# Substitutions in a nanobody designed against a Lactobacillales Spx/MgsR family transcriptional regulator

Target sequence: MLKIYGLKKCSTTQKVANWMKDQGLELTDIIDIRDCPPSFEELKYTLEAYSGKRGKIVNSSGQLYRDLHLKDRLDEMSEDDFLTLLSEQGMLVKRPLITDGHKASAGSNQKDLARIWSIE

Starting nanobody (VHH) sequence: EVQLVESGGGLVQAGGSLRLSCAASGFTFSEYIMYWYRQAPGKEREWVAAINSGGSTKYADSVKGRFTISRDNSKNTVYLQMNSLKPEDTAVYYCNVLARAEGRKFANYWGQGTQVTVSS

The predicted pose of the binder on its target:
Amino acid sequence: MLKIYGLKKCSTTQKVANWMKDQGLELTDIIDIRDCPPSFEELKYTLEAYSGKRGKIVNSSGQLYRDLHLKDRLDEMSEDDFLTLLSEQGMLVKRPLITDGHKASAGSNQKDLARIWSIE
Amino acid sequence: EVQLVESGGGLVQAGGSLRLSCAASGFTFSEYIMYWYRQAPGKEREWVAAINSGGSTKYADSVKGRFTISRDNSKNTVYLQMNSLKPEDTAVYYCNVLARAEGRKFANYWGQGTQVTVSS
Repeated sequence: MLKIYGLKKCSTTQKVANWMKDQGLELTDIIDIRDCPPSFEELKYTLEAYSGKRGKIVNSSGQLYRDLHLKDRLDEMSEDDFLTLLSEQGMLVKRPLITDGHKASAGSNQKDLARIWSIE
Repeated sequence: EVQLVESGGGLVQAGGSLRLSCAASGFTFSEYIMYWYRQAPGKEREWVAAINSGGSTKYADSVKGRFTISRDNSKNTVYLQMNSLKPEDTAVYYCNVLARAEGRKFANYWGQGTQVTVSS
């Protein structure tokens, strides 16, 4: 059973969820990422899945990213501060975020999803 | 409760110098990266310089070699020494921190700004 964080009415979140179900993976109901952001530890697993590349797990297209001026500070923050920020502001996290409790994916890139979840 | 108060702006001729100060309160100053931003009329606010908790500094290319950021943790103050000023440095200069105040989530705090005007 995989946890999935996203926006229930977002077409991208639904497309990823449906594709993974078609591959035989079981997912929870979509956890609303605004109300219940991923935990610090879940985000740490996500960052590890992308080799520490913070830009791979952050939603850079949103207003919150721009308002916080994250382009100027993303790589300068400590890792703890970066993960804490994302755990407090779920709309900064690329959607959907999917985790089994020790690894995770963020976003809808099919190559990343296939790699992380061993799907062909 | 978080306050950032800039001072030291003014009118200066090209080639001159100014020193800006920013007095900070309401958070643990020594733990955070402090930033200077500036905004010219009709333009977006842009990053100028940063100094981390350990004293390491970074600068925008347009100010390297002319501006120096420094901090005094005993006074909760960050400084911007601006030398060899050019008319294009004319802007409102803002002190900034992305910080957690006690009992609060990460938030982006700005001072009211101090005007720097460089005449040719």

The site was mostly helical. It comprised the target's acidic Asp72, Asp75, Glu76, Asp81 and Glu88, hydrophobic Leu68, Met77 and Leu85, polar His69, Thr84 and Gln89, and basic Arg73. The nanobody met it with all three CDR loops and the framework residues Tyr37, Trp47 and Trp110. Residues are numbered sequentially along each chain, without an antibody numbering scheme.

All structures and binding outcomes were computational estimates, and none was measured. Every substitution was made in the nanobody, on the current lead, which was initially the starting design.

## 1. Positions 33, 58, 98 and 105

The predicted outcome of Ile33→Gln, Lys58→Pro, Leu98→Ile and Lys105→Gly was a large loss of engagement. No reliable complex was modelled. In the current lead, Ile33 and Lys58 touched target Glu76, the lysine through a salt bridge, while Leu98 lay against target Arg73 and Met77, and Lys105 against Glu88. With so much of the interface altered, no single cause could be assigned.

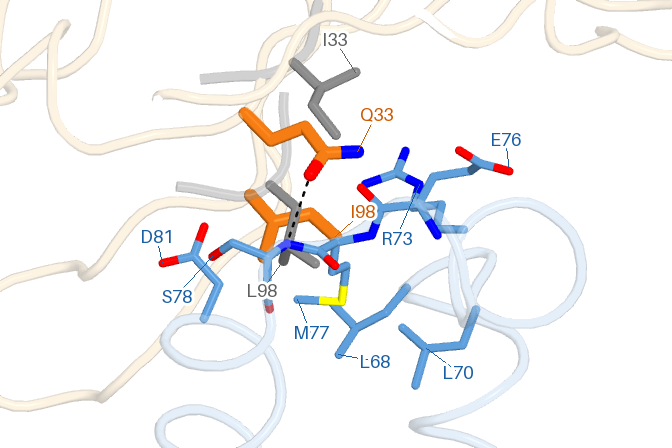
Leu98→Ile and Ile33→Gln near Arg73, Glu76 and Met77, with old side chains in gray, new ones in orange and target residues in blue. Here and below, any dashes link polar atoms that lie close in one sampled model; the discussion ignores those that don't recur across predictions.

## 2. Positions 31, 33, 105 and 108

After Glu31→Ser, Ile33→Ala, Lys105→Pro and Asn108→Asp, predicted affinity was reduced. Asp108 formed a salt bridge with target Arg73 but lacked the asparagine's contact with Leu68 and its hydrogen bond to the Asp67 backbone. Pro105 only grazed target Glu88. Ala33 still met target Glu76, and Ser31 brushed Asp81. The new charge pair may not have offset the weakened CDR3 contacts.

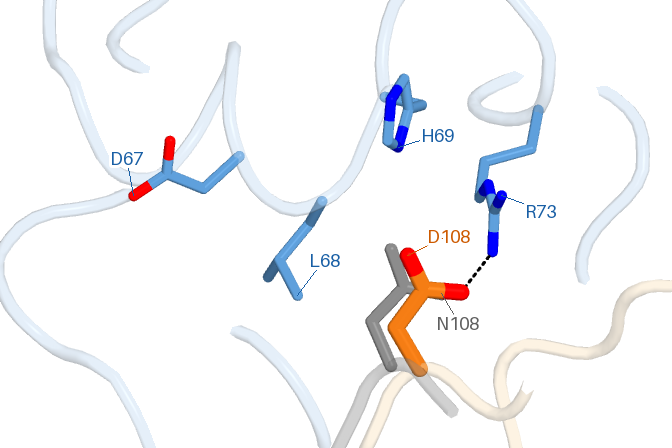
Asn108→Asp beside target Asp67, Leu68, His69 and Arg73.

## 3. Positions 33, 101, 102 and 108

The variant with Ile33→Pro, Ala101→Val, Glu102→Gly and Asn108→Ser was predicted to bind more tightly, and it became the current lead. Pro33 stayed against target Glu76, and Ser108 kept only the hydrogen bond to Arg73. Positions 101 and 102 had no stable contact before or after. Nanobody Lys105 gained a hydrogen bond to the target's Glu88 backbone, while Tyr37 lost one to Arg73. These contacts did not clearly explain the gain, although removing Glu102 may have eased repulsion from the acidic site.

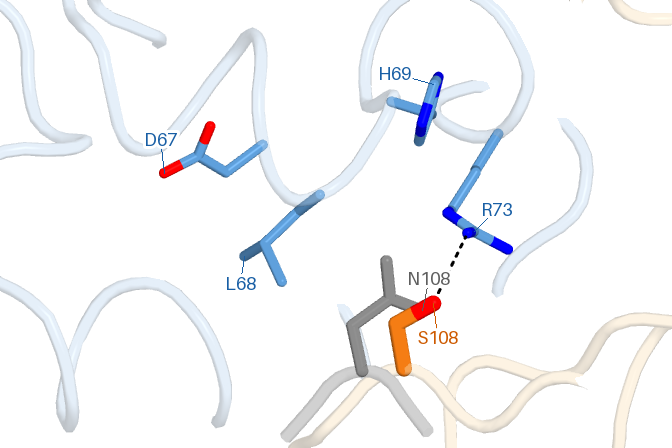
Asn108→Ser beside target Asp67, Leu68, His69 and Arg73.

## 4. Positions 33, 56, 105 and 108

The computed outcome of Pro33→Ala, Ser56→Gly, Lys105→Pro and Ser108→Asp was a loss of engagement. Proline, which cannot donate a hydrogen bond, gave up the bond to the target's Glu88 backbone and most of the packing there. Asp108 again paired with target Arg73, and nanobody Tyr37 regained its bond to that arginine but lost packing against Asp72. Contacts at positions 33 and 56 were unchanged. Three substitutions were shared with step 2, so their effects could not be separated.

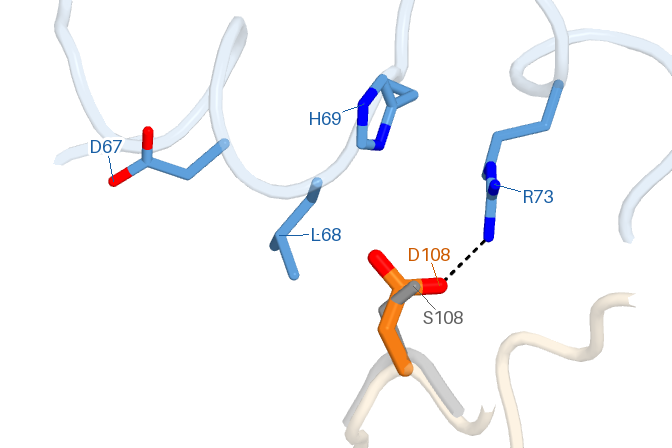
Ser108→Asp beside target Asp67, Leu68, His69 and Arg73.

## 5. Positions 33, 101, 106 and 108

Following Pro33→Ile, Val101→Pro, Phe106→Leu and Ser108→Asp, predicted affinity fell sharply, and the docking became uncertain. Phe106 had covered target Met77, Asp81, Thr84 and Leu85, with its backbone hydrogen-bonded to Glu88. Ile33 and Asp108 had each appeared in well-defined complexes. Suspicion therefore fell on leucine, which lacks the broad aromatic face, or on Pro101, which could have reshaped CDR3.

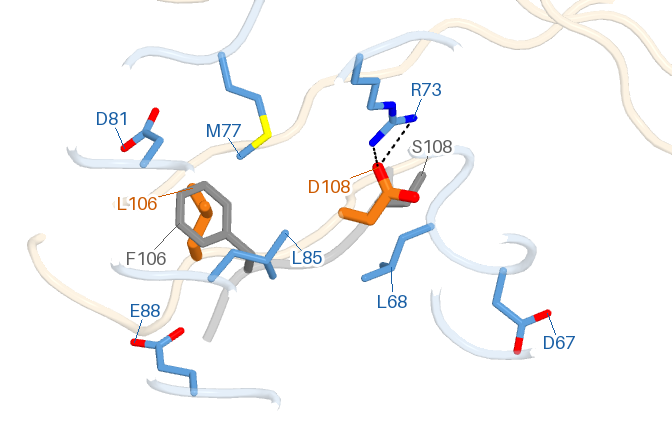
Phe106→Leu and Ser108→Asp near target Arg73, Met77, Asp81, Leu85 and Glu88.

## 6. Positions 58 and 107

Against the current lead, the Lys58→Asn and Ala107→Thr variant was expected to bind more tightly, and both substitutions were carried forward. Asn58 replaced the lysine's packing and salt bridge at target Glu76 with a hydrogen bond, and nanobody Ala50 came into contact with the same glutamate. Position 107 remained without a lasting contact. The shorter amide may have let Glu76 settle closer to CDR2, though an indirect effect of Thr107 was also possible.

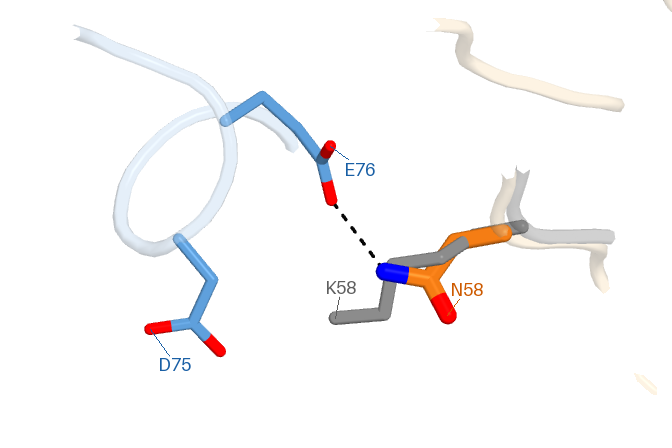
Lys58→Asn beside target Asp75 and Glu76.

## 7. Positions 35 and 100

For Tyr35→Val with Arg100→Thr, the predicted outcome was a large loss, with no dependable binding orientation. Tyr35 had rested against target Arg73 and Glu76. Arg100 had lain along target Thr84 and Glu88 and formed a salt bridge with the latter. Both replacements were short and branched, so they probably could not reach these partners, and threonine also lacked the positive charge.

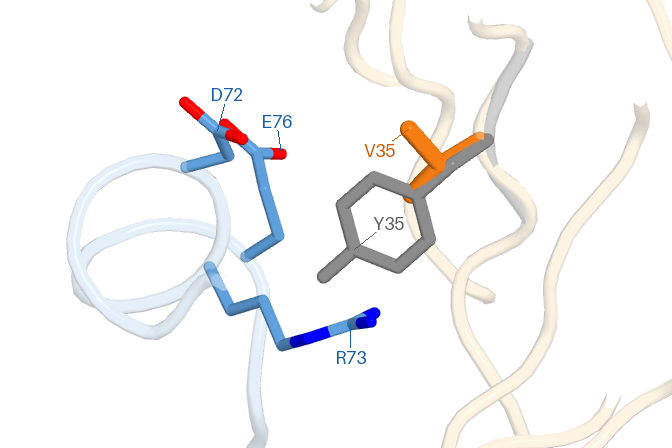
Tyr35→Val, laid onto the earlier design's pose, near target Asp72, Arg73 and Glu76.

## 8. Positions 31, 52, 58 and 105

Modelled affinity after Glu31→Ser, Asn52→Lys, Asn58→Lys and Lys105→Pro was reduced. Both new lysines formed salt bridges with target Glu76, but nanobody Tyr35 and Ala50 lost contact with it. Pro105 still touched target Glu88 without the hydrogen bond to its backbone, and position 31 lost a marginal contact with Asp81. The added charge pairs may have come at the expense of close packing around Glu76.

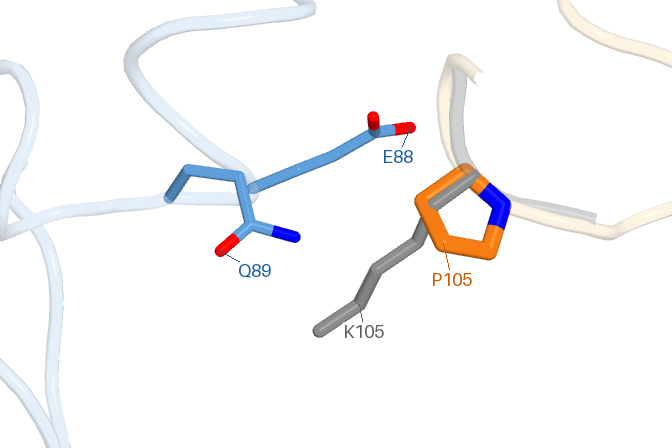
Lys105→Pro beside target Glu88 and Gln89.

## 9. Positions 52, 58, 100 and 105

The variant carrying Asn52→Arg, Asn58→Arg, Arg100→Lys and Lys105→Arg was predicted to bind more weakly than the current lead. Arg52 and Arg58 each formed a salt bridge with target Glu76, and they hydrogen-bonded to the backbone at Asp75 and Asp72, respectively. At target Glu88, Lys100 kept the salt bridge but lost packing, and Arg105 lost the hydrogen bond to the backbone. Conserving charge thus did not conserve the fit at Glu88, which may have outweighed the new CDR2 contacts.

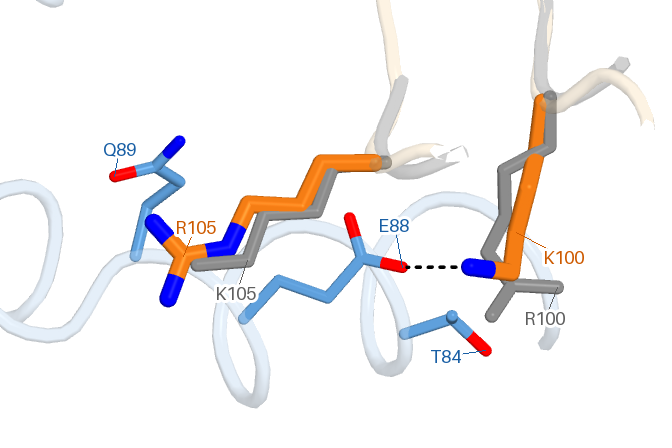
Arg100→Lys and Lys105→Arg beside target Thr84, Glu88 and Gln89.

## 10. Positions 96 and 108

The outcome computed for Asn96→Val and Ser108→Thr was a large loss of engagement. The variant could not be placed reliably on the target. Both original residues had hydrogen-bonded to target Arg73. Valine has no side-chain acceptor, whereas threonine retains a hydroxyl, making Val96 the likelier cause, though crowding by the threonine methyl was not excluded.

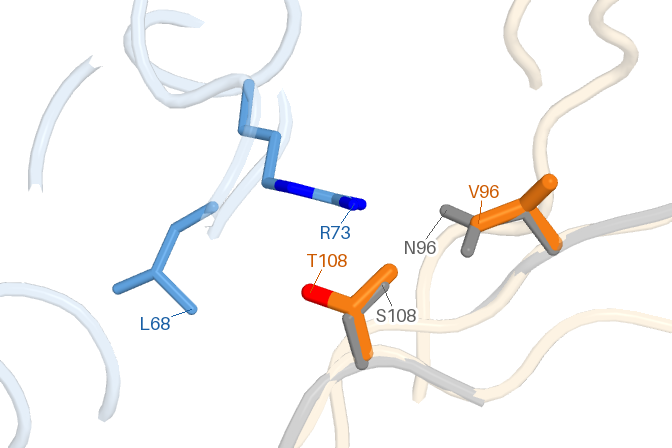
Ser108→Thr and Asn96→Val, laid onto the earlier design's pose, near target Leu68 and Arg73.

## 11. Positions 32, 50, 52 and 98

With Tyr32→Arg, Ala50→Leu, Asn52→Gln and Leu98→Val, predicted affinity was greatly reduced, and no well-defined complex emerged. Tyr32 had only skimmed target Asp81, while Ala50 and Asn52 had bordered Glu76. The bulkier Leu50 may have crowded that glutamate, and the shorter Val98 may have left a gap against target Arg73 and Met77.

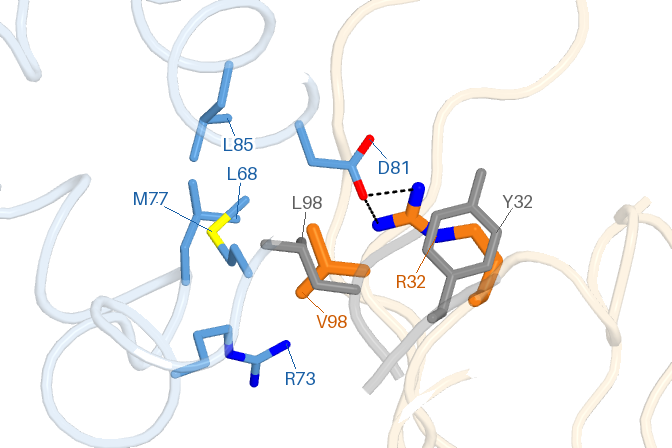
Leu98→Val and Tyr32→Arg near target Arg73, Met77, Asp81 and Leu85.

## 12. Positions 98 and 100

The Leu98→Arg and Arg100→Ser variant was expected to bind far more weakly than the current lead, and its placement was uncertain. Arg98 would have put a positive charge beside target Arg73 and Met77, where leucine had supplied nonpolar packing. Ser100 could not have maintained the salt bridge with target Glu88. Either change might have accounted for the loss.

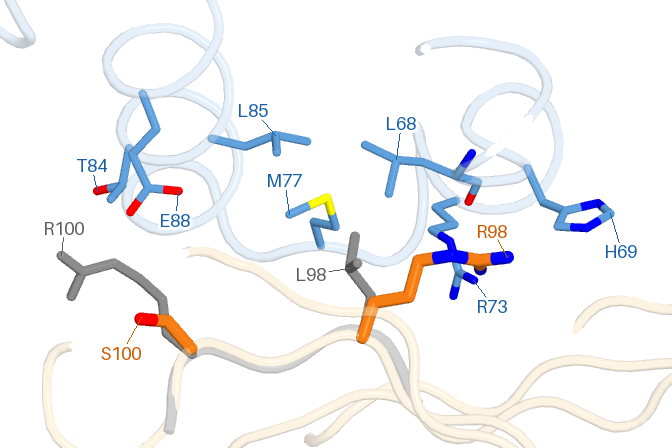
Leu98→Arg and Arg100→Ser, laid onto the earlier design's pose, near target Arg73, Met77, Thr84 and Glu88.

## 13. Positions 35 and 106

The predicted outcome of Tyr35→Ser and Phe106→Asp was a large loss, without a trustworthy model of the complex. Serine removed the ring that had met target Arg73 and Glu76. Aspartate replaced the ring covering target Met77 and Leu85 with a negative charge near Asp81 and Glu88. Lost packing and repulsion probably both contributed.

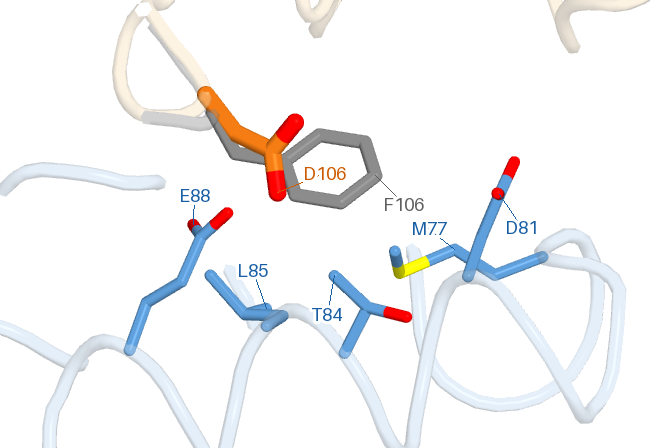
Phe106→Asp, laid onto the earlier design's pose, near target Met77, Asp81, Thr84, Leu85 and Glu88.

## 14. Positions 52, 54, 56 and 108

After Asn52→Arg, Gly54→Asp, Ser56→Gly and Ser108→Gly, predicted affinity improved, and the variant became the current lead. Arg52 added a salt bridge to the existing packing against target Glu76. Asp54 and Gly56 made no stable contact, and Gly108 gave up the hydrogen bond to target Arg73, which was evidently dispensable here. The salt bridge was a plausible source of the gain but was not isolated. Unlike in step 9, Arg52 was accompanied by Asn58, Arg100 and Lys105.

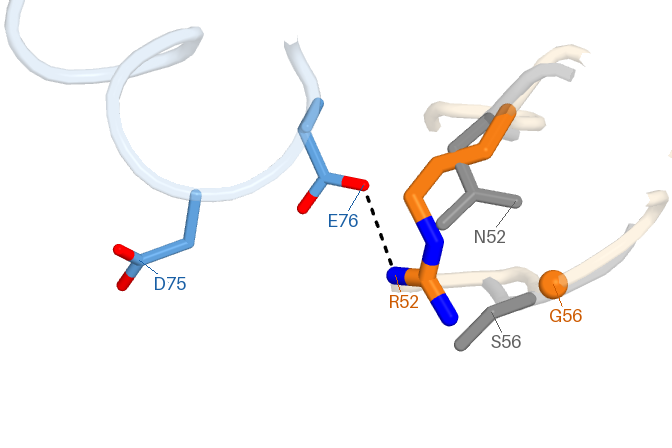
Asn52→Arg and Ser56→Gly beside target Asp75 and Glu76.

## 15. Positions 58 and 98

Compared with the current lead, the Asn58→Asp and Leu98→Tyr variant was predicted to bind far more weakly, with no credible docking. Asp58 replaced a hydrogen-bond donor to target Glu76 with a like charge. Tyrosine may have been too large for leucine's place against target Arg73 and Met77. Since smaller and similarly sized replacements had also accompanied large losses, this position may require a particular shape.

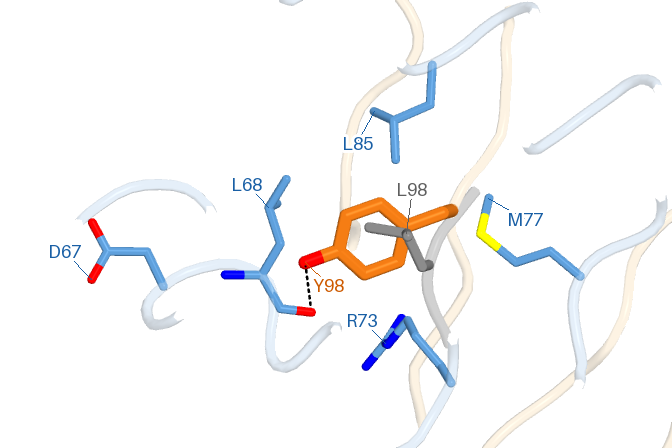
Leu98→Tyr near target Leu68, Arg73, Met77 and Leu85.

## 16. Positions 33, 97, 105 and 106

For Pro33→Lys, Val97→Ser, Lys105→Ser and Phe106→Met, the computed outcome was a large loss, and the binding mode was unresolved. Pro33 had rested on target Glu76, and Val97 had only grazed Arg73. Ser105 was probably too short to reproduce lysine's contacts with target Glu88. Flexible methionine, although hydrophobic, may not have matched the flat ring over target Met77 and Leu85.

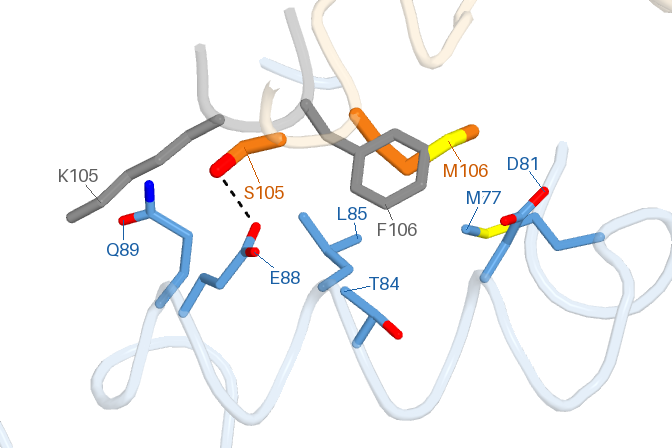
Phe106→Met and Lys105→Ser near target Met77, Thr84, Leu85 and Glu88.

## Final design and target preferences

The best design came from step 14. It had a confidently modelled interface and was predicted to bind far better than the start. It carried Ile33→Pro, Asn52→Arg, Gly54→Asp, Ser56→Gly, Lys58→Asn, Ala101→Val, Glu102→Gly, Ala107→Thr and Asn108→Gly.

Final sequence: EVQLVESGGGLVQAGGSLRLSCAASGFTFSEYPMYWYRQAPGKEREWVAAIRSDGGTNYADSVKGRFTISRDNSKNTVYLQMNSLKPEDTAVYYCNVLARVGGRKFTGYWGQGTQVTVSS

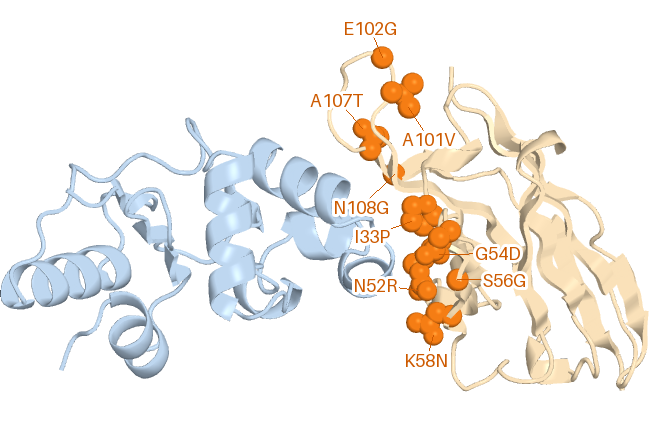
The final complex, with the target in pale blue, the nanobody in pale orange and side chains that differ from the start as orange spheres.

Because substitutions were always combined, preferences at single positions remained inferences. The predictions favored an aromatic Phe106 over target Met77 and Leu85, an aliphatic Leu98 against Arg73 and Met77, and an aromatic Tyr35 against Arg73 and Glu76. Every variant altering one of these fared far worse. The nanobody's aromatic Tyr37, Trp47 and Trp110 covered target His69 and Asp72 but were never varied.

Among polar contacts, the predictions favored Arg100 and Lys105 at target Glu88, and the Asn96 amide at Arg73. Around target Glu76, they favored compact Pro33 and Ala50, a cationic Arg52 and a neutral donor, Asn58. Position 108 could be small and needed no contact.

The predictions disfavored variants that replaced the central aromatic or leucine side chains, shortened Arg100, placed proline at 105, or put aspartate at 58, 106 or 108. Extra salt bridges were not enough for a predicted gain when existing packing and hydrogen bonds were lost.